# Designing an antibody Fv against cysteine-rich protein 1

The target is nematode cysteine-rich protein 1: MPNCPKCNKPVYFAERKVSMGKDWHASCLRCFNEPCGKVLTPGGHSEHNGLPYCNLCYRALFGPKGYGHGGTESHTFHGGKTG

The starting heavy (HC) and light (LC) chains, each numbered sequentially: VH: QVQLPESGPRLVKPSETLSLTCSVSGESRSIASYYWTWIRQHPGKGLEWIGNIFGVNITEYSPSLKTRLTISIDTSKNQFYLRLNSATAADTAVYYCARISPIDEDSPRYSLVMDVWGQGTTVTVSS VL: DIVMTQSPLSLPVTPGEPASISCRSSQSLVSTNGNNLLDWYLQKPGQSPQLLIYLASIRFSGVPDRFSGSGSGTYFTLKISRVEAEDVGVYYCMQGHEIPLTFGQGTKVEIK

In silico complex, binder last:
């Protein structure tokens, strides 16, 4: 019985969520951006380096660098503004 | 309303393959988003779990049957299938298909349960 | 495999009276999260099974409140506070803790 990727404890059948080819506890499949922590639905979230993120946090943390400033910092750029 | 009619031959000869189809109707989501399961009930006996499929190819089989058992799914037809090779009289049973669904998805009370069952089909394995 | 044992196997009842069915498991059904992974099903005469109770004590949608479940670990009870004629059939406990999923032998509830 494989362990949950988040807590490293067994995932019993009735508690499974299957995502990214692994078994998760329902309460453990959350956005790994700590301030967010939103519960995720399999297939309805993003992945970065094997970790799950809600789509909003994924875009804000790992999205294209060109948000708002086109390659200059002549003004303040804040990635969270677009997300 | 979701319905799960089972279909297939009612009589199977020994050594032949027992093949059943579960047709899923009334489901608005992709059937690949649930577990689908086969359960059987021998005459005068209780319920026995046979196996599951999740998605298109994630299968789990009862250890007593797994060497003879294949469960598969066709999402384009909304059907999933039971194939049990080398049938014997011990395979005579009523066969049910069922959906295994999450309840209370965003809650500590999350659980996978068999919430929808087919009506059952009787299969007799006999010469 | 987790063996599920029900008692009694036959339960004749008088309508309006309470009924109680027990289920024992050969191993604890408590998950890491503290849930008891035990469900109850009813198979009415000529019908397929239907879910009554999940997580040992939570009624499934549409199930009357005369049905209640309790217990933890390896011992569980289903109670019907006042049996009605439509409650006849075979009651099964099932463990959802690990594969293979396993059922109790069933308890046949019938009107005496």
């Amino acid at each position: 019985m494989p362990n949950c990727p988040k807590c490293n404890k067994p995932v019993y059948f009735a508690e499974r969520k299957v995502s990214m080819g692994k078994d998760w506890h329902a309460s453990c499949l959350r956005c790994f951006n700590e301030p967010c922590g939103k519960v995720l639905t399999p297939g309805g979230h993003s992945e970065h380096n094997g970790l799950p993120y809600c789509n909003l946090c994924y875009r804000a943390l790992f999205g294209p660098k060109g948000y708002g400033h086109g390659g200059t910092e002549s003004h303040t750029f804040h990635g969270g503004k677009t997300g | 309303q979701v319905q799960l009619p089972e279909s297939g031959p009612r009589l199977v000869k020994p050594s032949e393959t027992l093949s059943l189809t579960c047709s899923v109707s009334g489901e608005s989501r992709s059937i690949a988003s649930y577990y689908w399961t086969w359960i059987r009930q021998h005459p005068g006996k209780g319920l026995e779990w046979i196996g599951n499929i999740f998605g298109v190819n994630i299968t789990e089989y009862s250890p007593s049957l797994k060497t003879r058992l294949t469960i598969s799914i066709d999402t384009s037809k909304n059907q999933f299938y039971l194939r049990l090779n080398s049938a014997t009289a011990a395979d005579t049973a009523v066969y049910y298909c069922a959906r295994i669904s999450p309840i209370d998805e965003d809650s500590p009370r999350y659980s996978l349960v068999m919430d929808v069952w087919g009506q059952g089909t009787t299969v007799t394995v006999s010469s | 495999d987790i063996v599920m044992t029900q008692s009694p196997l036959s339960l004749p009842v008088t309508p309006g009276e309470p009924a109680s069915i027990s289920c024992r498991s050969s191993q604890s059904l408590v998950s890491t999260n503290g849930n008891n992974l035990l469900d109850w099903y009813l198979q009415k005469p000529g019908q397929s099974p239907q879910l009554l109770i999940y997580l040992a004590s939570i009624r499934f949608s549409g199930v009357p409140d005369r049905f209640s479940g309790s217990g933890s670990g390896t011992y569980f009870t289903l109670k019907i506070s006042r049996v009605e004629a439509e409650d006849v059939g075979v009651y099964y406990c099932m463990q959802g803790h690990e594969i293979p999923l396993t059922f109790g032998q069933g308890t046949k509830v019938e009107i005496k």

All structures and binding outcomes here are computed predictions, not measurements.

## HC CDR3 and its neighbours

Problem: HC E60 forms a salt bridge with target R16, while HC L112 rests against target F13 and A14, sharing a backbone hydrogen bond with the latter. Where does HC E60I/L112F stand relative to the parent sequence, the best design so far?

Solution: Far behind in predicted binding, with no reliable pose. Losing the charge pair or adding bulk could each be responsible.

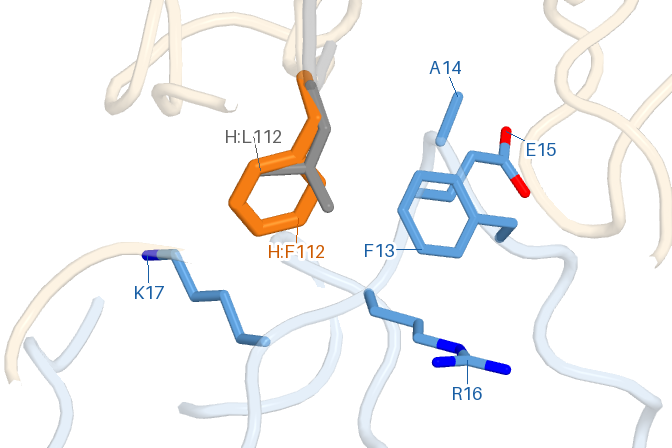
HC L112F overlaid on the parent pose, with the old side chain gray, the new orange, and target F13 through K17 blue. These views use one predicted model apiece and draw its polar contacts as dashes; the text counts only contacts that most of the models share.

Problem: LC I99, like HC L112, touches target F13. Is HC L112M/LC I99A a gain-of-binding mutant?

Solution: No, predicted binding drops sharply. The pose is uncertain, though both substitutions may loosen the fit around target F13.

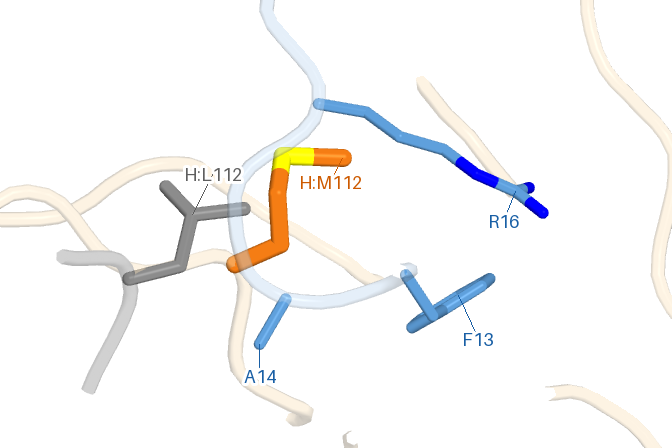
HC L112M beside target F13, A14 and R16.

Problem: Were the binder to carry only HC L112Y, replacing the leucine against target F13 and A14, how would it fare?

Solution: Likely worse than the parent sequence. No dependable pose emerges, but the site may suit leucine's shape better than a ring.

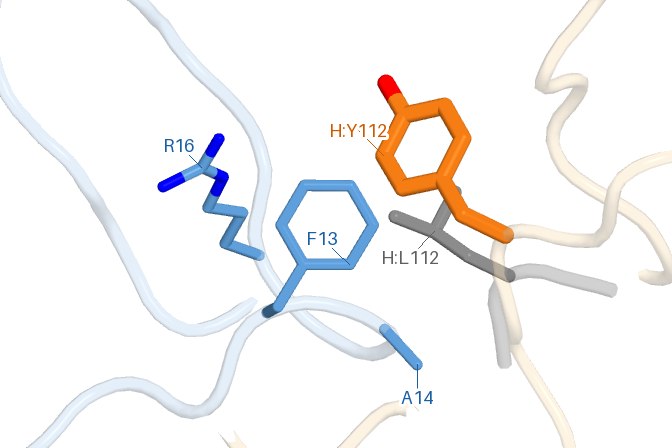
HC L112Y beside target F13, A14 and R16.

Problem: LC G96 and HC L112 both hydrogen-bond to target A14, backbone to backbone. Is HC L112F/LC G96L a gain, loss or wash?

Solution: A large predicted loss, without a trustworthy pose. Either larger side chain might hold the backbones apart.

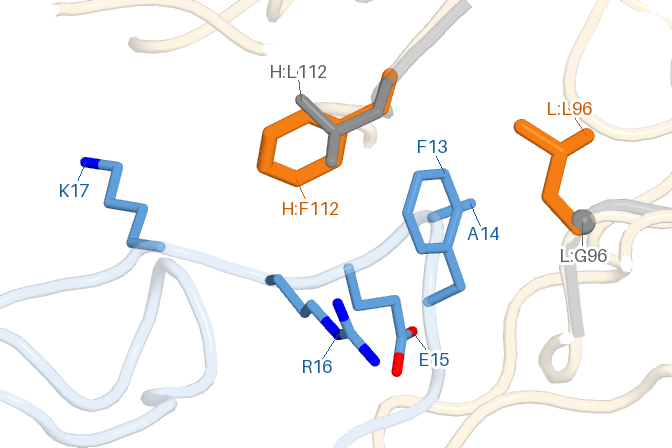
HC L112F/LC G96L overlaid on the parent pose, with target F13 through K17.

## Around target Y12, F13 and R16

Problem: HC Y35 touches target F13 and hydrogen-bonds to target R16. Where does HC Y35R stand?

Solution: About level in predicted binding, so the parent sequence stays. Arginine keeps only the target F13 contact, suggesting the hydrogen bond is dispensable.

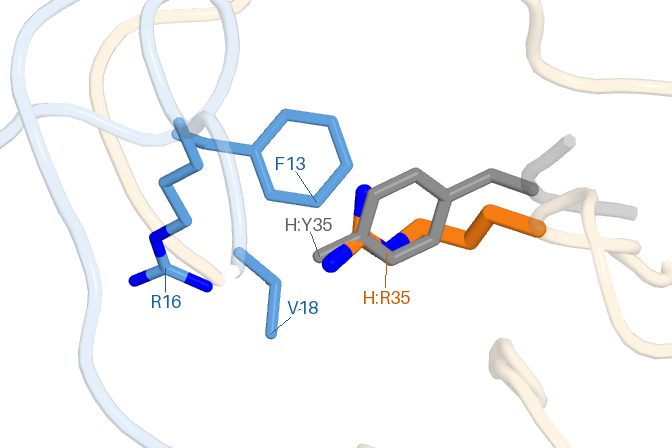
HC Y35R with target F13, R16 and V18.

Problem: Does LC G96R, replacing the glycine bonded to target A14, gain binding?

Solution: No, it is predicted to lose heavily, and its placement is unclear. As with leucine here, the close backbone approach may leave no room for a large side chain.

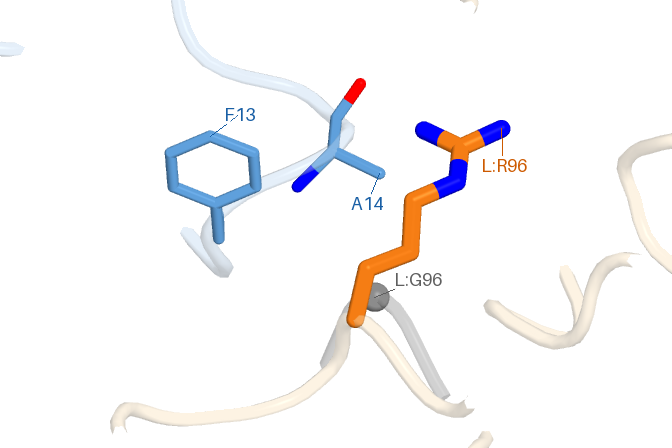
LC G96R overlaid on the parent pose, near target F13 and A14.

Problem: HC N52 grazes target F13. HC Y110 lies against target E15, R16, K17 and A26, hydrogen-bonding to the R16 backbone. How would HC N52D/Y110F fare?

Solution: Likely worse, with no settled pose. Removing the tyrosine hydroxyl could cost a hydrogen bond, or a charge near target F13 could be unfavorable.

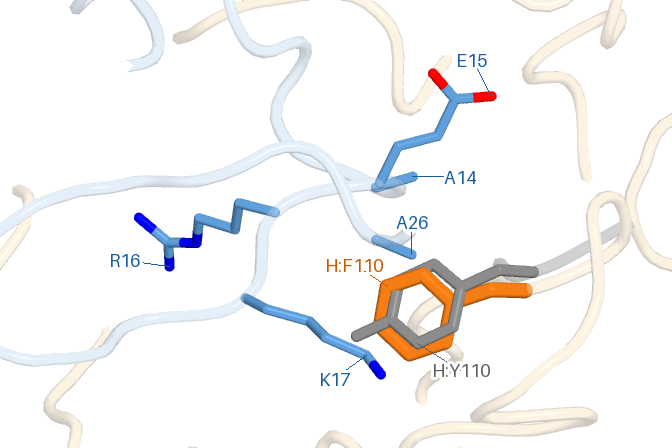
HC Y110F with target A14 through K17 and A26.

Problem: LC H97 touches target Y12 and pairs backbones with target F13. Is LC H97Y a gain, loss or wash?

Solution: A predicted wash, and it is not kept. Tyrosine retains both interactions and reaches target M1. LC T32 meets target Y12 while HC Y110 leaves target A26, perhaps an even trade.

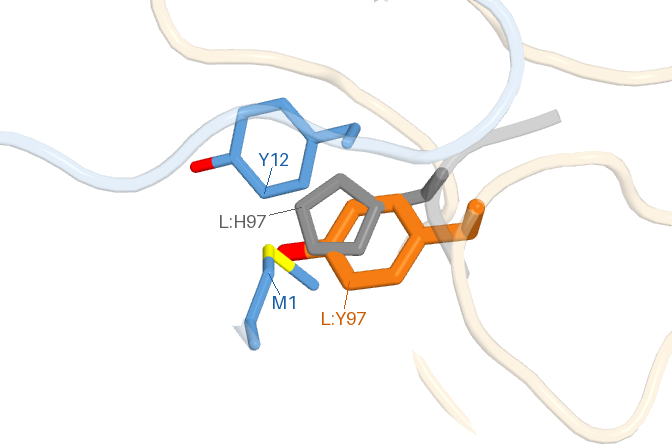
LC H97Y with target M1 and Y12.

Problem: HC Y35W enlarges the ring that meets target F13 and R16. Where does this mutant stand?

Solution: Ahead in predicted binding, and it becomes the parent sequence. Tryptophan lies against target R16 and V18 without the hydrogen bond, and LC E98 reaches target M1. HC W35 and L112 both lack contact with target F13, but the broader ring may more than compensate.

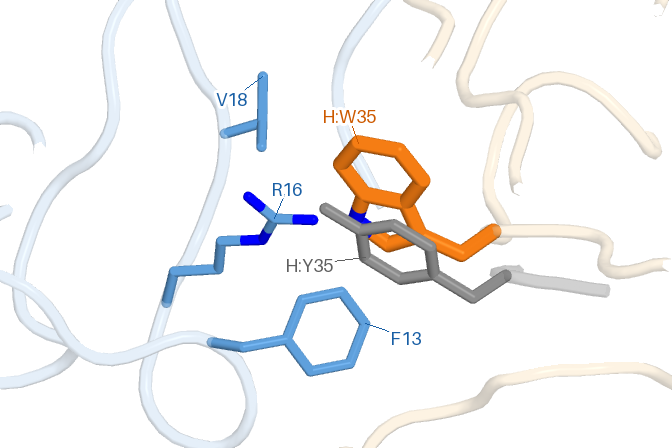
HC Y35W with target F13, R16 and V18.

## HC CDR2 and the periphery

Problem: HC I58 and S111 only brush target V18 and A14, respectively. Is HC I58W/S111D a gain-of-binding mutant?

Solution: No, predicted binding falls steeply and the pose is unresolved. Lightly touching positions may still lack room for tryptophan or water to solvate aspartate.

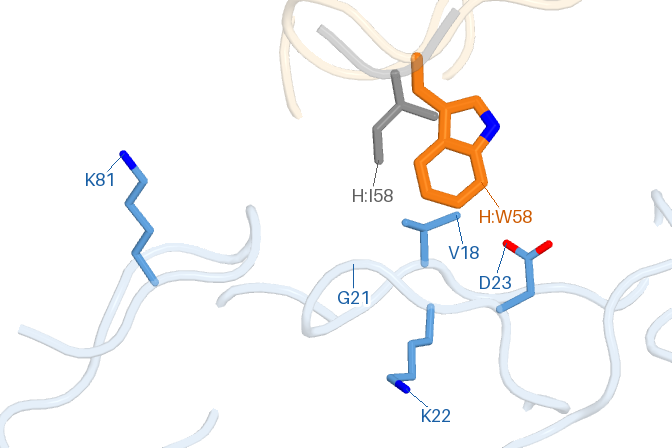
HC I58W with target V18, G21, K22, D23 and K81.

Problem: LC H97 still meets target Y12 and F13. With HC W35 present, how would LC H97Y fare?

Solution: Likely on par, so histidine stays. Tyrosine reaches target M1 as LC E98 loses it, apparently just exchanging contacts.

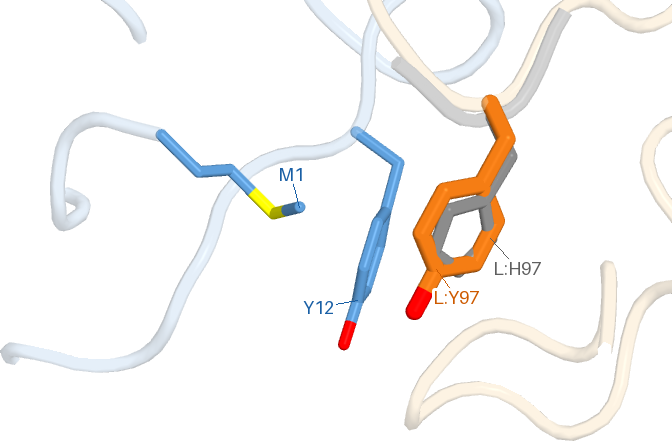
LC H97Y beside target M1 and Y12.

Problem: HC R29 makes no lasting contact with the target. Is HC R29L a gain, loss or wash?

Solution: A predicted wash, and it is dropped. HC L112 regains target F13, but the new leucine also stays off the target, probably explaining the indifference.

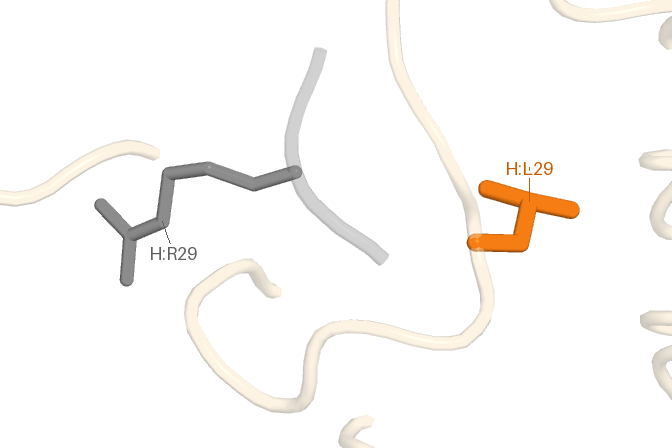
HC R29L, with the parent overlaid on the mutant's pose and no target residue near enough to draw.

Problem: HC N52M replaces the asparagine skimming target F13. Where does it stand?

Solution: Ahead in the predictions, and it is carried forward. Methionine, HC W35 and HC L112 all now contact target F13, and the HC E105 backbone bonds to target K17. HC W35 leaves target R16, LC S31 leaves target Y12, and LC N33 loses a hydrogen bond to target E15. Better burial of the phenyl ring plausibly outweighs these losses.

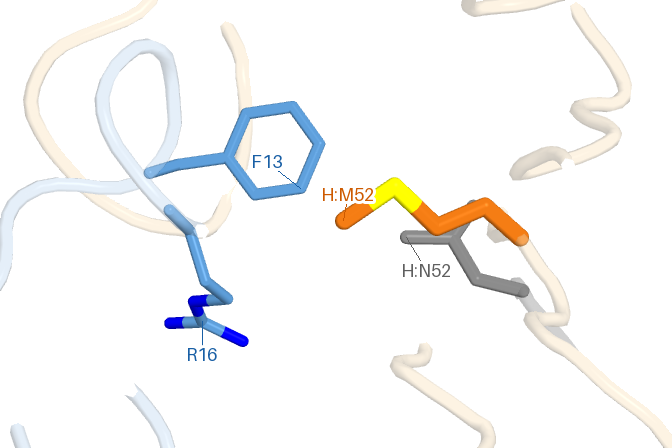
HC N52M with target F13 and R16.

## LC CDR1 and the loops along target E15 to V18

Problem: HC Y110 covers target E15 through K17 and A26. LC T32 touches target H25, hydrogen-bonding to it and to the target P10 backbone. Does HC Y110E/LC T32F gain binding?

Solution: No, the predicted loss is large. Glutamate keeps only a salt bridge to target K17, which loses its bond to HC E105. Phenylalanine touches target K9 and H25 without threonine's hydrogen bonds. LC N33, N35 and L37 gain contacts with target E15, seemingly too little compensation, and either substitution could be to blame.

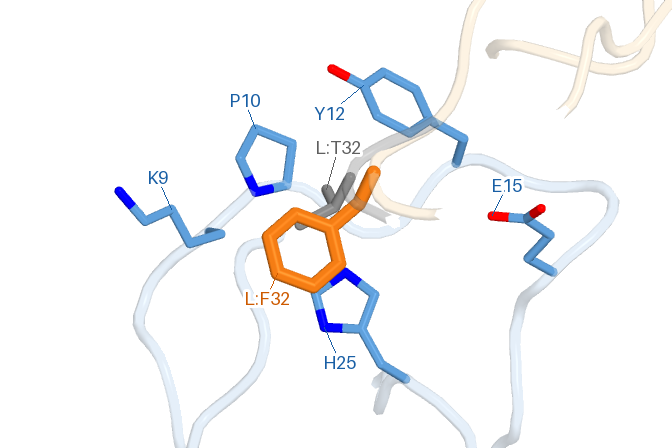
LC T32F with target K9, P10, Y12, E15 and H25.

Problem: HC F54 rests on target V18, and LC S31 hydrogen-bonds to target E15. How would HC F54Y/LC S31G fare?

Solution: Likely better, and both substitutions join the parent sequence. Tyrosine stays on target V18, glycine only skims target Y12 and E15, and the LC T32 backbone now bonds to target E15. Glycine may let the loop settle, though neither substitution is tested alone.

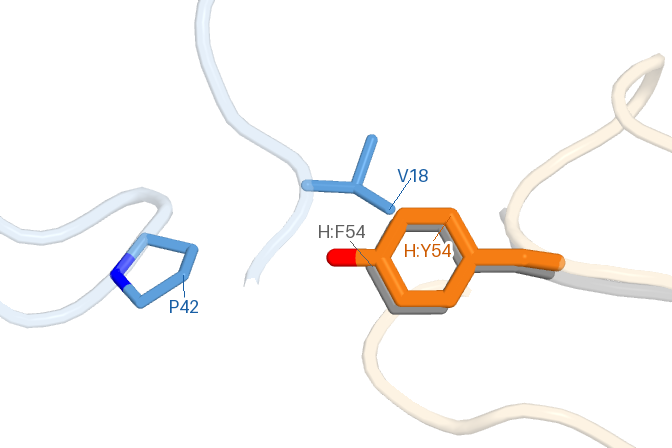
HC F54Y with target V18 and P42.

Problem: HC Y110K replaces the ring spanning target E15 through K17 and A26. Gain, loss or wash?

Solution: A large predicted loss. Lysine keeps the bond to the target R16 backbone but otherwise touches only target K17. LC L37 gains target Y12, while HC L112 loses target R16 and LC T32 loses target K9 and P10. The ring's broad coverage appears to matter beyond its hydrogen bond.

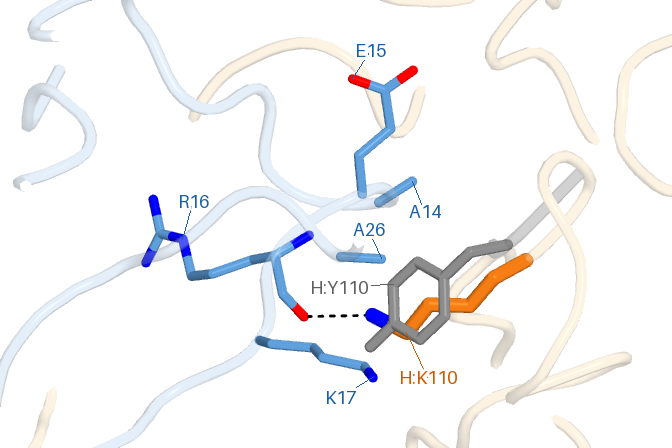
HC Y110K with target A14 through K17 and A26.

## The whole interface

The best design carries HC Y35W/N52M/F54Y and LC S31G: VH: QVQLPESGPRLVKPSETLSLTCSVSGESRSIASYWWTWIRQHPGKGLEWIGMIYGVNITEYSPSLKTRLTISIDTSKNQFYLRLNSATAADTAVYYCARISPIDEDSPRYSLVMDVWGQGTTVTVSS VL: DIVMTQSPLSLPVTPGEPASISCRSSQSLVGTNGNNLLDWYLQKPGQSPQLLIYLASIRFSGVPDRFSGSGSGTYFTLKISRVEAEDVGVYYCMQGHEIPLTFGQGTKVEIK

It is predicted to bind far better than the start, with moderate confidence in the modelled interface.

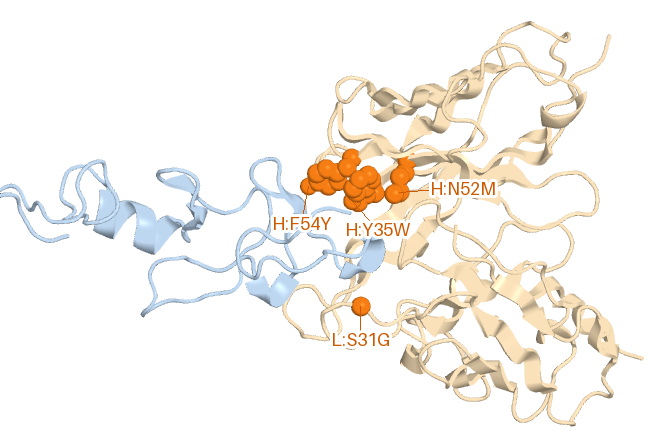
The final complex, with the target pale blue, the binder pale orange and the substituted side chains as orange spheres.

The predictions favor a hydrophobic enclosure for target F13, built from HC W35, M52, I100 and L112 with LC I99 and L101. Backbone hydrogen bonds from HC L112, LC G96 and LC H97 hold target F13 and A14. Leucine and glycine look best at the first two positions, while the third accepts histidine or tyrosine.

Around this core, they favor tyrosine at HC 110, an aromatic ring at HC 54 against target V18, and probably an acid at HC 60 for target R16. Small residues, LC G31 and the hydrogen-bonding T32, appear to suit the surface near target E15 and H25, although that evidence comes from paired substitutions.

They argue against rings at HC 112, bulk at LC 96 and charged replacements for HC Y110.